Designing a minibinder for a winged helix-turn-helix transcriptional regulator

The target is a winged helix-turn-helix transcriptional regulator from Actinomycetes.

Target sequence: MVVKSREREKKTDRVFFALSDATRRDIVTQTLDRERSVSELGRLYPISLTAVQKHVEVLVDARLVSKHRSGREQLVRGEIEQLRRAHQLLDGLEALWRARLERFEDVLSETTRRESE

Starting binder sequence: GDEEEEEETEEEAKEKLEYLKEIMKLLKEAFDRMKKRREKSPFDPDDIAKTYIALKIIAYIQEYLLDNGIGSISEEDLQEMIEILKEALKAMSS

Predicted structure:
């Protein structure tokens, strides 16, 4: 099952990569409370419709938004559950690094005590 | 031997230790701010991205400190780490 663990790591990396761009973060925000068409999103940003479509594809690959067809429109919806998962990953990373800090403090306290006699 | 080459002065060692204490204080403050963000319930993509970047900075600094002994780290590097951490804390406050 090592292969499946690597696939989860790759999916996790996609989430934070997708959120590294300010336009993509705003697209997620603009689609959390209601769906918006790709055409509507194209009017919000000073970039081409093709560029907006590429941003949406990156977000879909990261599962930060979903896209479905409604009539002639492609509707985009922000996925709050994926944002919740991203928060949970950040909680885990913070806990890991906090535990490392506590061990480093212990080492530093021992070094200071020895130097003081 | 002479003043600069012969030894690190007790004063130099004390200054490096004080800088390390400041770095530890700033790291603790960064973790406390992250905990406060988690206790609020916004699913704001900007907050997620900022927190992730701050965690990467914290991880980088902690690994640098673990990989190098205090004697091998210059005062200038320690001061730079303090400035980087202050900038990260400022970004998390907005």
């Amino acid at each position: 099952m090592v292969v499946k663990s690597r696939e989860r790591e790759k999916k996790t990396d996609r989430v934070f990569f997708a959120l590294s761009d300010a336009t993509r973060r705003d697209i997620v925000t603009q689609t959390l409370d209601r769906e918006r068409s790709v055409s509507e999103l194209g009017r919000l940003y000073p970039i081409s419709l093709t560029a907006v479509q590429k941003h949406v594809e990156v977000l879909v690959d990261a599962r930060l938004v979903s896209k479905h067809r409604s009539g002639r429109e492609q509707l985009v919806r922000g996925e709050i559950e994926q944002l919740r998962r991203a928060h949970q990953l950040l909680d885990g990373l913070e806990a890991l690094w906090r535990a490392r800090l506590e061990r480093f403090e212990d080492v530093l306290s021992e070094t200071t005590r020895r130097e003081s006699e | 031997g002479d003043e600069e080459e012969e030894e690190e002065t007790e004063e130099e060692a004390k200054e490096k230790l004080e800088y390390l204490k400041e770095i530890m204080k700033l790291l603790k403050e960064a973790f406390d701010r992250m905990k406060k963000r988690r206790e609020k319930s916004p699913f704001d993509p900007d907050d997620i991205a900022k927190t992730y970047i701050a965690l990467k900075i914290i991880a980088y600094i902690q690994e640098y400190l673990l990989d190098n002994g205090i004697g091998s780290i210059s005062e200038e590097d320690l001061q730079e780490m303090i400035e980087i951490l202050k900038e990260a804390l400022k970004a998390m406050s907005s």

All the structures and changes in binding described here come from computation, not from measurement.

1. What does Phe31Met/Ala49Tyr do to the starting binder, the first baseline? Phe31, in the binder's first helix, lies against the target's Glu94, Trp97, Arg98 and Leu101, while Ala49, in its second, touches the target's Arg25. The modelled interaction is about the same, so the baseline stays. Met31 lets go of the target's Trp97, and Tyr49 reaches its Leu19 and Ser20; loss and gain may cancel.

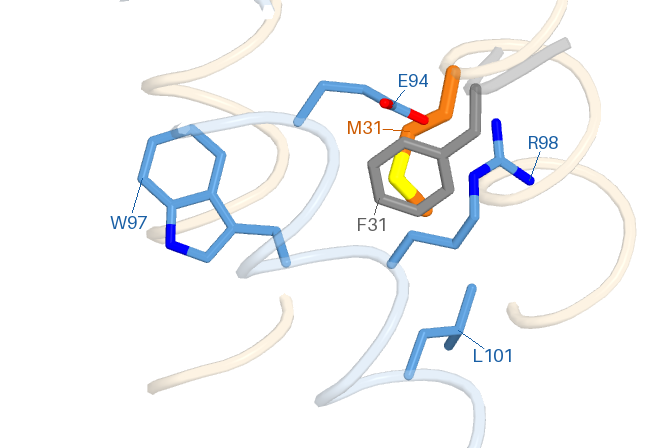
Phe31Met, with the old side chain in gray, the new one in orange and the target's Glu94, Trp97, Arg98 and Leu101 in blue. Dashes in these pictures mark polar contacts in a single prediction; the text follows the consensus of the predictions, so the two can differ.

2. How does Leu20Ala/Ala49Glu fare? The binder's Leu20 rests on the target's Leu108, and Ala49 on the target's Arg25. The computed interaction hardly changes, and neither swap is kept. Both contacts survive, though Glu49 forms no salt bridge. The binder's Ile70 now meets the target's Phe104 and Leu108, perhaps making up for the smaller side chain at 20.

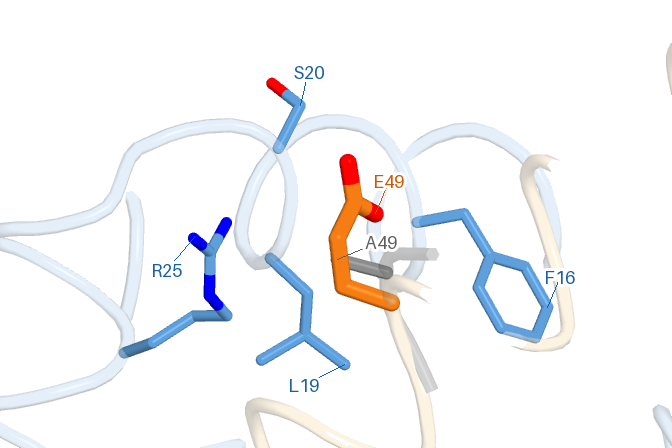
Ala49Glu beside the target's Phe16, Leu19, Ser20 and Arg25.

3. What comes of Ala59Trp/Leu66Ile in the binder's second helix? Ala59 faces the target's Trp97, and Leu66 its Phe104. The modelled interaction gets weaker, and the pair is dropped. Trp59 finds no new partner despite its bulk, while Ile66 leaves Phe104 and only grazes the target's Arg100. Crowding at 59 or a poorer fit at 66 could be responsible.

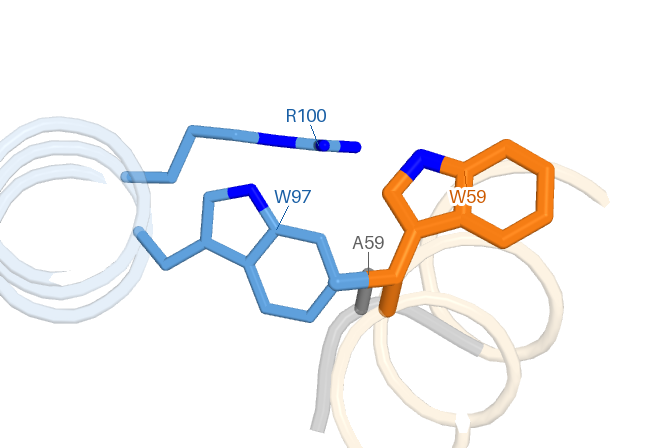
Ala59Trp with the target's Trp97 and Arg100.

4. And Met24Phe/Leu55Val/Glu63Ala? The binder's Met24 touches the target's Leu101, Phe104 and Glu105, and Leu55 its Leu90, Leu93 and Glu94. Glu63 lies against the target's Trp97 and forms a salt bridge with its Arg100. The set is computed to be strongly unfavorable and is discarded. Phe24 adds the target's Leu108, but Val55 merely brushes Trp97 and Ala63 loses touch altogether. Shortening both side chains probably leaves the second helix poorly seated.

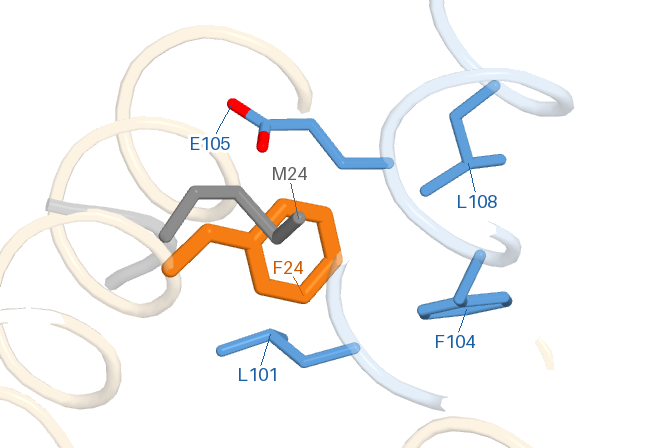
Met24Phe among the target's Leu101, Phe104, Glu105 and Leu108.

5. What happens with Ile48Val/Ala49Ile/Ala59Trp? The binder's Ile48 sits among the target's Phe16, Leu19, Leu83, Ala86, His87 and Leu90, with Ala49 by its Arg25 and Ala59 by its Trp97. The modelled interaction gets much weaker, so the baseline stands. Ile49 gains the target's Phe16, Leu19 and Ser20, but Val48 gives up Leu83, Ala86 and Leu90. Valine may be too short for this hydrophobic pocket, and Trp59, still touching only Trp97, is also suspect.

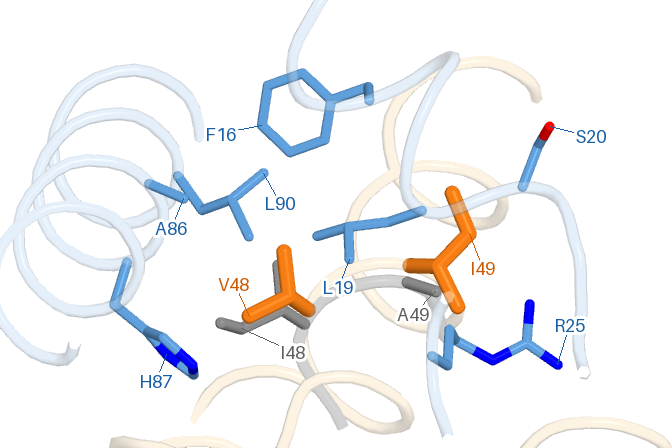
Ile48Val/Ala49Ile with the target's Phe16, Leu19, Ser20, Arg25, Ala86, His87 and Leu90.

6. What is the effect of Ala59Thr/Leu65Tyr? In the baseline, Ala59 meets the target's Trp97 and Leu65 its Phe104. The pair is computed to be highly unfavorable and is not kept. Thr59 only skims Trp97, Tyr65 has no lasting partner, and the binder's Gln62 loses its hydrogen bond to the backbone of Trp97. Larger, more polar side chains may fit badly against these aromatic rings.

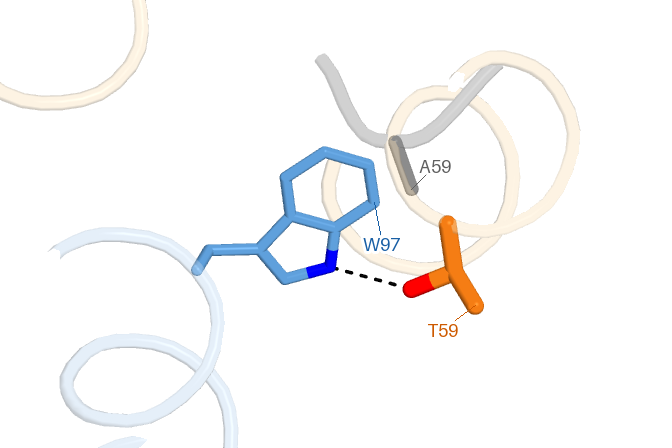
Ala59Thr next to the target's Trp97.

7. Where does Ile48Leu/Asp77Thr lead? The binder's Ile48 spans the pocket from the target's Phe16 and Leu19 to its Leu83, Ala86, His87 and Leu90; Asp77, in the binder's third helix, is outside the interface. The modelled interaction gets stronger, and this becomes the baseline. Leu48 keeps Leu83, Ala86, His87 and Leu90 but releases Phe16 and Leu19, and Thr77 stays clear of the target. The contacts do not explain the gain, though leucine generally suits a helix better than isoleucine.

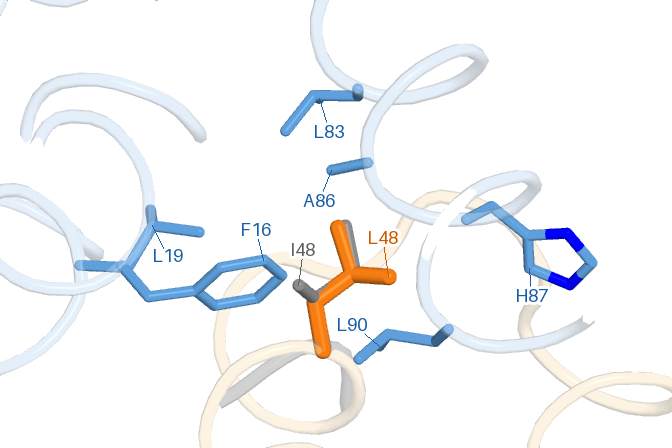
Ile48Leu amid the target's Phe16, Leu19, Leu83, Ala86, His87 and Leu90.

8. How about Lys28Glu/Phe31Trp/Asp46Ser? The binder's Lys28 and Asp46 form salt bridges with the target's Glu105 and Arg25, respectively, and Phe31 covers its Glu94, Trp97, Arg98 and Leu101. A far weaker modelled interaction rules out the set. Trp31 keeps the same partners, but Glu28 puts a negative charge near Glu105, and Ser46 offers Arg25 only a hydrogen bond. The binder's Asp32 also loses its bridge to Arg98, so poorer charge matching is a likely cause.

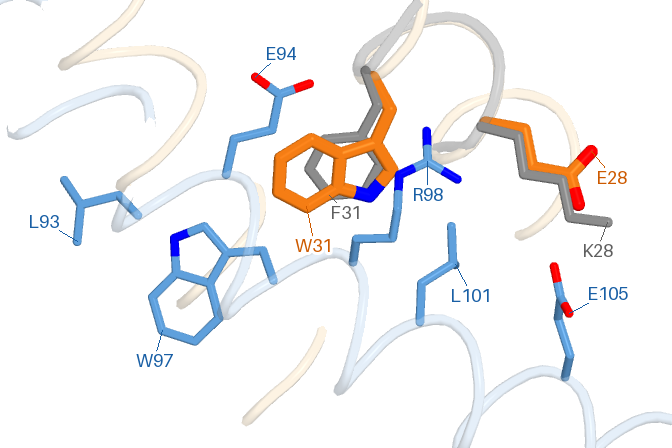
Phe31Trp and Lys28Glu with the target's Leu93, Glu94, Trp97, Arg98, Leu101 and Glu105.

9. What does Ala13Ile/Met24Ala/Gln62Leu bring? The binder's Ala13 has no regular partner, Met24 touches the target's Leu101, Phe104 and Glu105, and Gln62 lies against its Trp97, hydrogen-bonding to that residue's backbone. The swaps are computed to be favorable and all enter the baseline. Ile13 reaches the target's Glu115, Ala24 makes only glancing contacts, and Leu62 nestles among Trp97, Leu101 and Phe104. Burying that oily patch may outweigh the lost hydrogen bond, though no swap is tested alone.

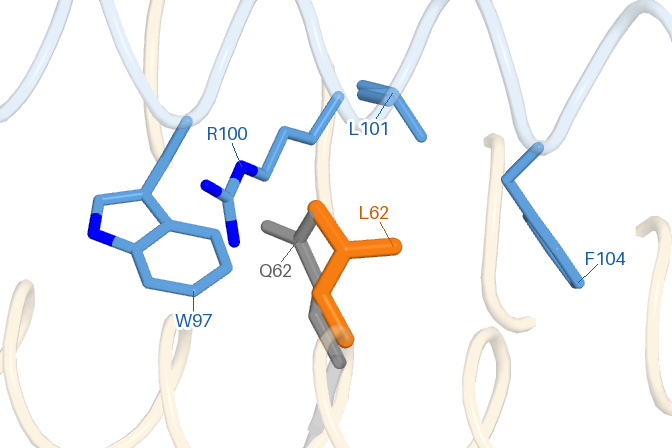
Gln62Leu against the target's Trp97, Arg100, Leu101 and Phe104.

10. What follows from Phe43Tyr/Leu66Glu? Phe43, in the loop between the binder's first two helices, touches the target's Ile80, Leu83 and Arg84, and Leu66 its Arg100 and Phe104. The modelled interaction stays roughly level, and the baseline is retained. Tyr43 loses Arg84, while Glu66 trades its packing for a salt bridge with Arg100, which may offset the losses.

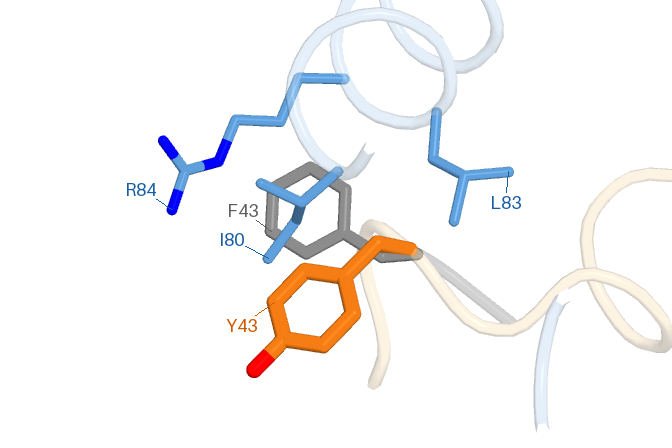
Phe43Tyr near the target's Ile80, Leu83 and Arg84.

11. How does the binder respond to Leu17Phe/Ala59Met/Leu65Phe? These positions touch the target's Thr111, Trp97 and Phe104, respectively. The modelled interaction weakens sharply, and the swaps are set aside. Each keeps its partner and Phe17 adds the target's Thr112, but the binder's Leu55 slips from the target's Leu90 and Glu94 to its Leu93. The added bulk may push the second helix out of place.

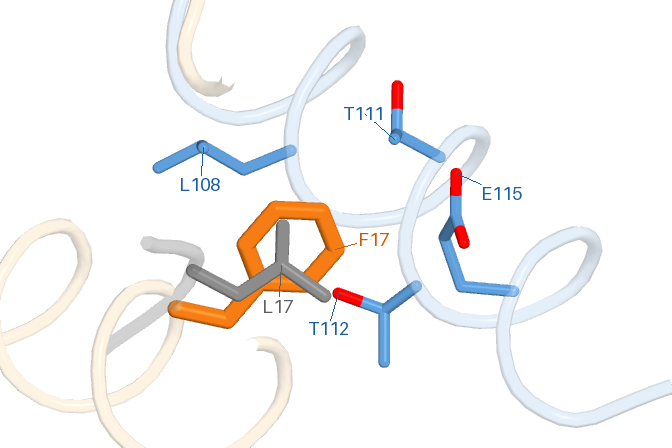
Leu17Phe with the target's Leu108, Thr111, Thr112 and Glu115.

12. What about Leu20Phe/Phe31Asn/Pro45Asp? The binder's Leu20 meets the target's Phe104 and Leu108, Phe31 its Glu94, Trp97, Arg98 and Leu101, and Pro45 its Arg25 and Val28. This combination is computed to be very unfavorable and is rejected. The binder can no longer be placed reliably, so its new contacts are unknown. Putting polar side chains at two nonpolar contact points is one plausible cause.

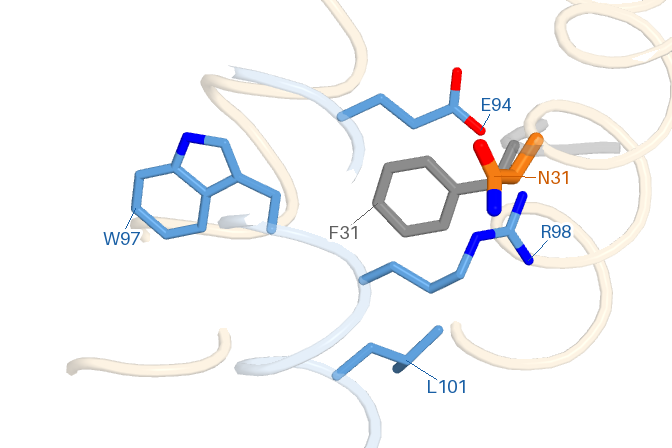
Phe31Asn, with the variant overlaid on the baseline's pose, by the target's Glu94, Trp97, Arg98 and Leu101.

13. What results from Ala24Asn/Phe43Asp/Leu62Tyr? The binder's Ala24 lightly touches the target's Leu101, Phe104, Glu105 and Leu108; Phe43 rests on its Ile80, Leu83 and Arg84; and Leu62 meets its Trp97, Leu101 and Phe104. The baseline stays, because the modelled interaction gets much weaker. Asn24 presses against Leu101, Asp43 gains a salt bridge with Arg84 but loses Leu83, and Tyr62 keeps leucine's partners. Polar groups are probably costly to bury on these greasy surfaces.

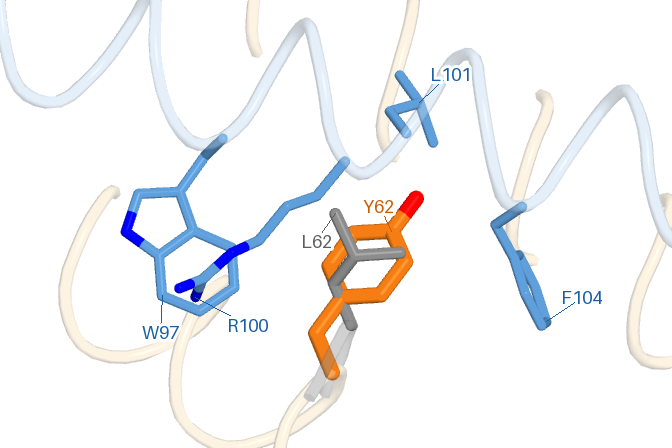
Leu62Tyr among the target's Trp97, Arg100, Leu101 and Phe104.

14. How does Pro42Ser/Glu63Phe/Leu65Gln turn out? The binder's Pro42 grazes the target's His87, Glu63 touches its Trp97, and Leu65 its Phe104. The trio is computed to be strongly unfavorable and goes no further. Ser42 loses contact, Phe63 leaves Trp97 and just brushes the target's Arg100, and Gln65 stays by Phe104. Glutamine may suit that ring poorly, and losing proline may loosen the loop.

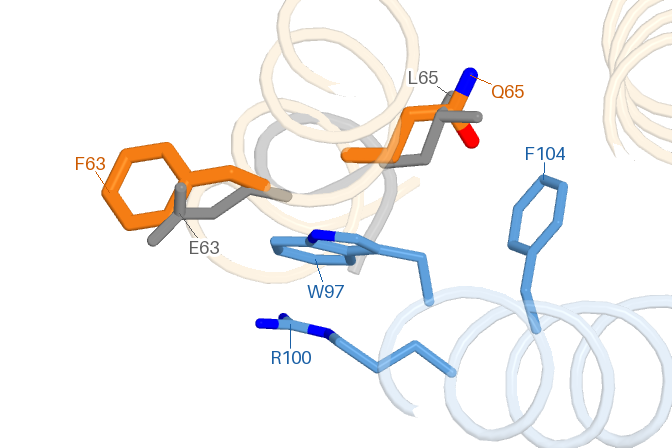
Glu63Phe/Leu65Gln with the target's Trp97, Arg100 and Phe104.

15. And Lys14Arg/Phe31Leu/Gly69Pro? The binder's Lys14 and loop residue Gly69 make no lasting contact, while Phe31 covers the target's Glu94, Trp97, Arg98 and Leu101. The modelled interaction strengthens, making this the new baseline. Leu31 releases Leu101 but gains a backbone hydrogen bond with Arg98, and the binder's Lys28 loses its bridge to the target's Glu105. Arg14 and Pro69 remain off the interface. Leucine may fit more snugly or proline may stiffen the loop; the trial cannot separate these.

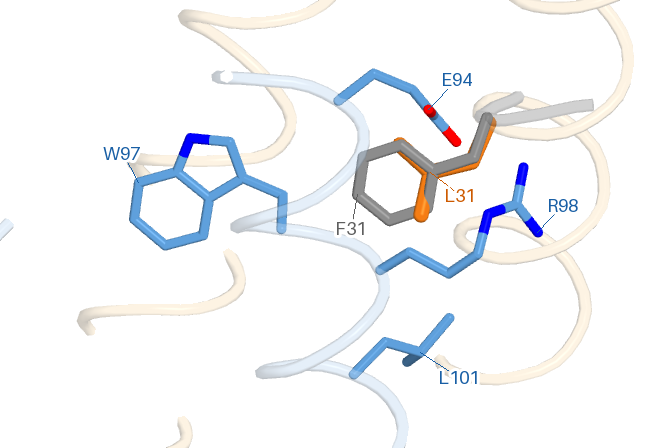
Phe31Leu beside the target's Glu94, Trp97, Arg98 and Leu101.

16. What does Lys35Arg/Phe43Tyr do? The binder's Lys35 skims the target's Arg98, and Phe43 now touches its Ile80, Leu83, Arg84 and His87. The modelled interaction becomes far weaker, and neither swap is adopted. The binder settles in a different position, with Arg35 out of contact and Tyr43 holding only Ile80. The loop seems to lose its footing, though tyrosine is tolerated in trial 10.

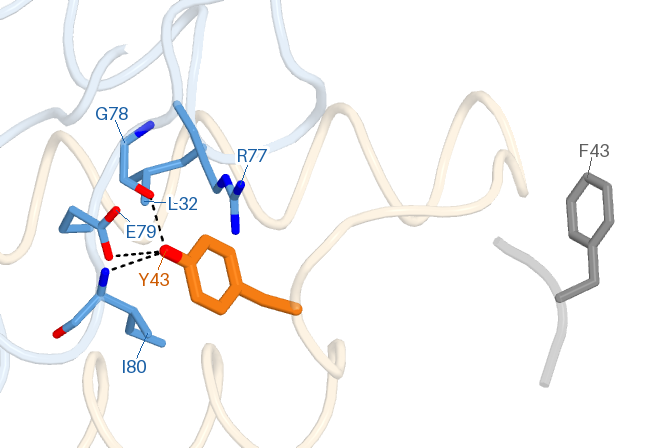
Phe43Tyr, with the old binder overlaid on the new pose, near the target's Leu32, Arg77, Gly78, Glu79 and Ile80.

17. What comes of Asp2Asn/Lys25Ala/Phe43Tyr? The binder's Asp2 and Lys25 do not engage the target, whereas Phe43 sits against its Ile80, Leu83, Arg84 and His87. The swaps are computed to be highly unfavorable, leaving the baseline in place. Asn2 and Ala25 make no contacts, and Tyr43 retains only Arg84. Lost hydrophobic packing may be the cost, although indirect effects of the other swaps are possible.

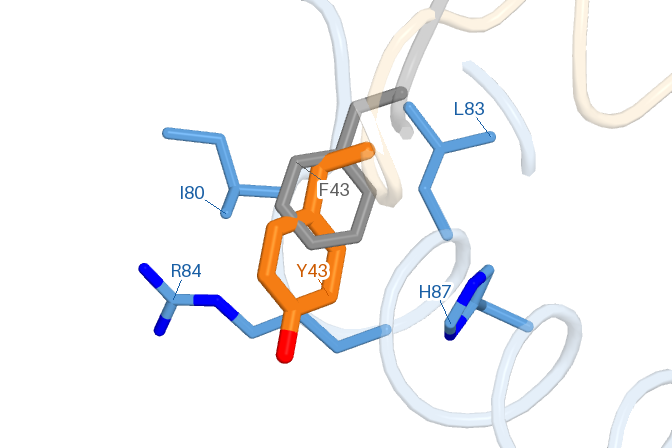
Phe43Tyr with the target's Ile80, Leu83, Arg84 and His87.

18. How does Glu7Val/Phe43Tyr/Leu66Glu compare? The binder's Glu7 has no partner, Phe43 touches the target's Ile80, Leu83, Arg84 and His87, and Leu66 its Arg100 and Phe104. The modelled interaction is essentially unchanged, and the swaps are not kept. Val7 stays off the target, Tyr43 loses only His87, and Glu66 forms a salt bridge with Arg100. Tyrosine seems tolerable when it keeps Ile80 and Leu83, or Glu66 may compensate for it, as it may in trial 10.

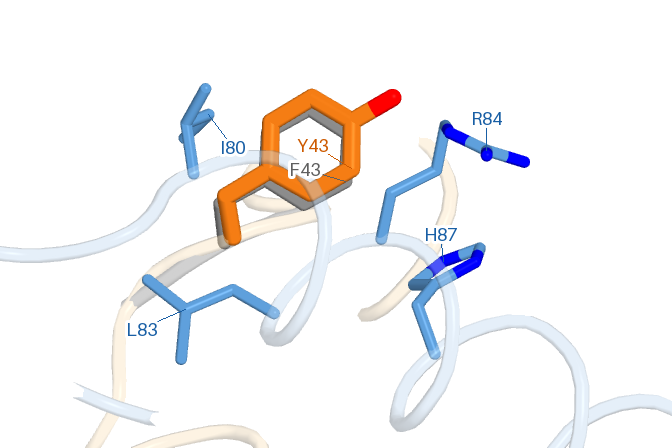
Phe43Tyr alongside the target's Ile80, Leu83, Arg84 and His87.

The best design overall comes from trial 15 and carries Ala13Ile/Lys14Arg/Met24Ala/Phe31Leu/Ile48Leu/Gln62Leu/Gly69Pro/Asp77Thr. Its modelled interaction is far stronger than the starting binder's, and its interface is predicted with confidence.

Final binder sequence: GDEEEEEETEEEIREKLEYLKEIAKLLKEALDRMKKRREKSPFDPDDLAKTYIALKIIAYILEYLLDNPIGSISEETLQEMIEILKEALKAMSS

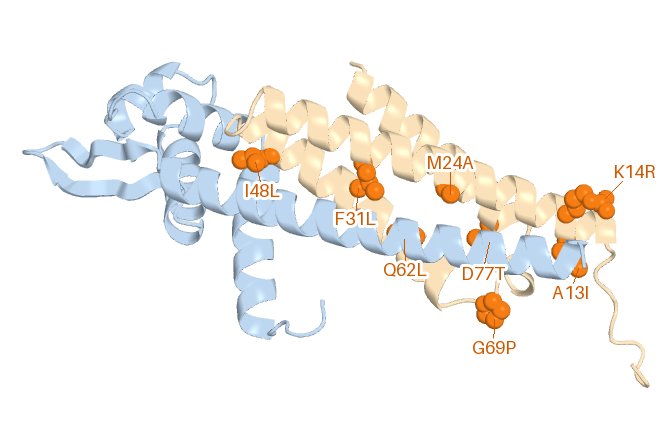
The final complex, with the target in pale blue, the binder in pale orange and side chains that differ from the start as orange spheres.

What does this target want from a binder? The predictions favor medium-sized hydrophobic side chains along its helical surface from Leu83 to Leu108. The binder's Leu48 and Leu55 flank the target's Leu90, while Leu31, Leu62 and Leu65 cover the stretch from Trp97 to Phe104. Alanine suits binder positions 24 and 59, and phenylalanine is the most dependable choice tried at 43. Charges pair up around this core: the binder's Asp32, Asp46 and Glu63 with the target's Arg98, Arg25 and Arg100, and the binder's Arg38 with the target's Asp91 and Glu94.

Because the swaps come in groups, the cautions are inferences. The predictions disfavor enlarging the binder's Ala59, replacing Leu65 or Glu63, shortening 48 or 55 to valine, adding polar groups at 24, 31 or 62, and placing a negative charge near the target's Glu105.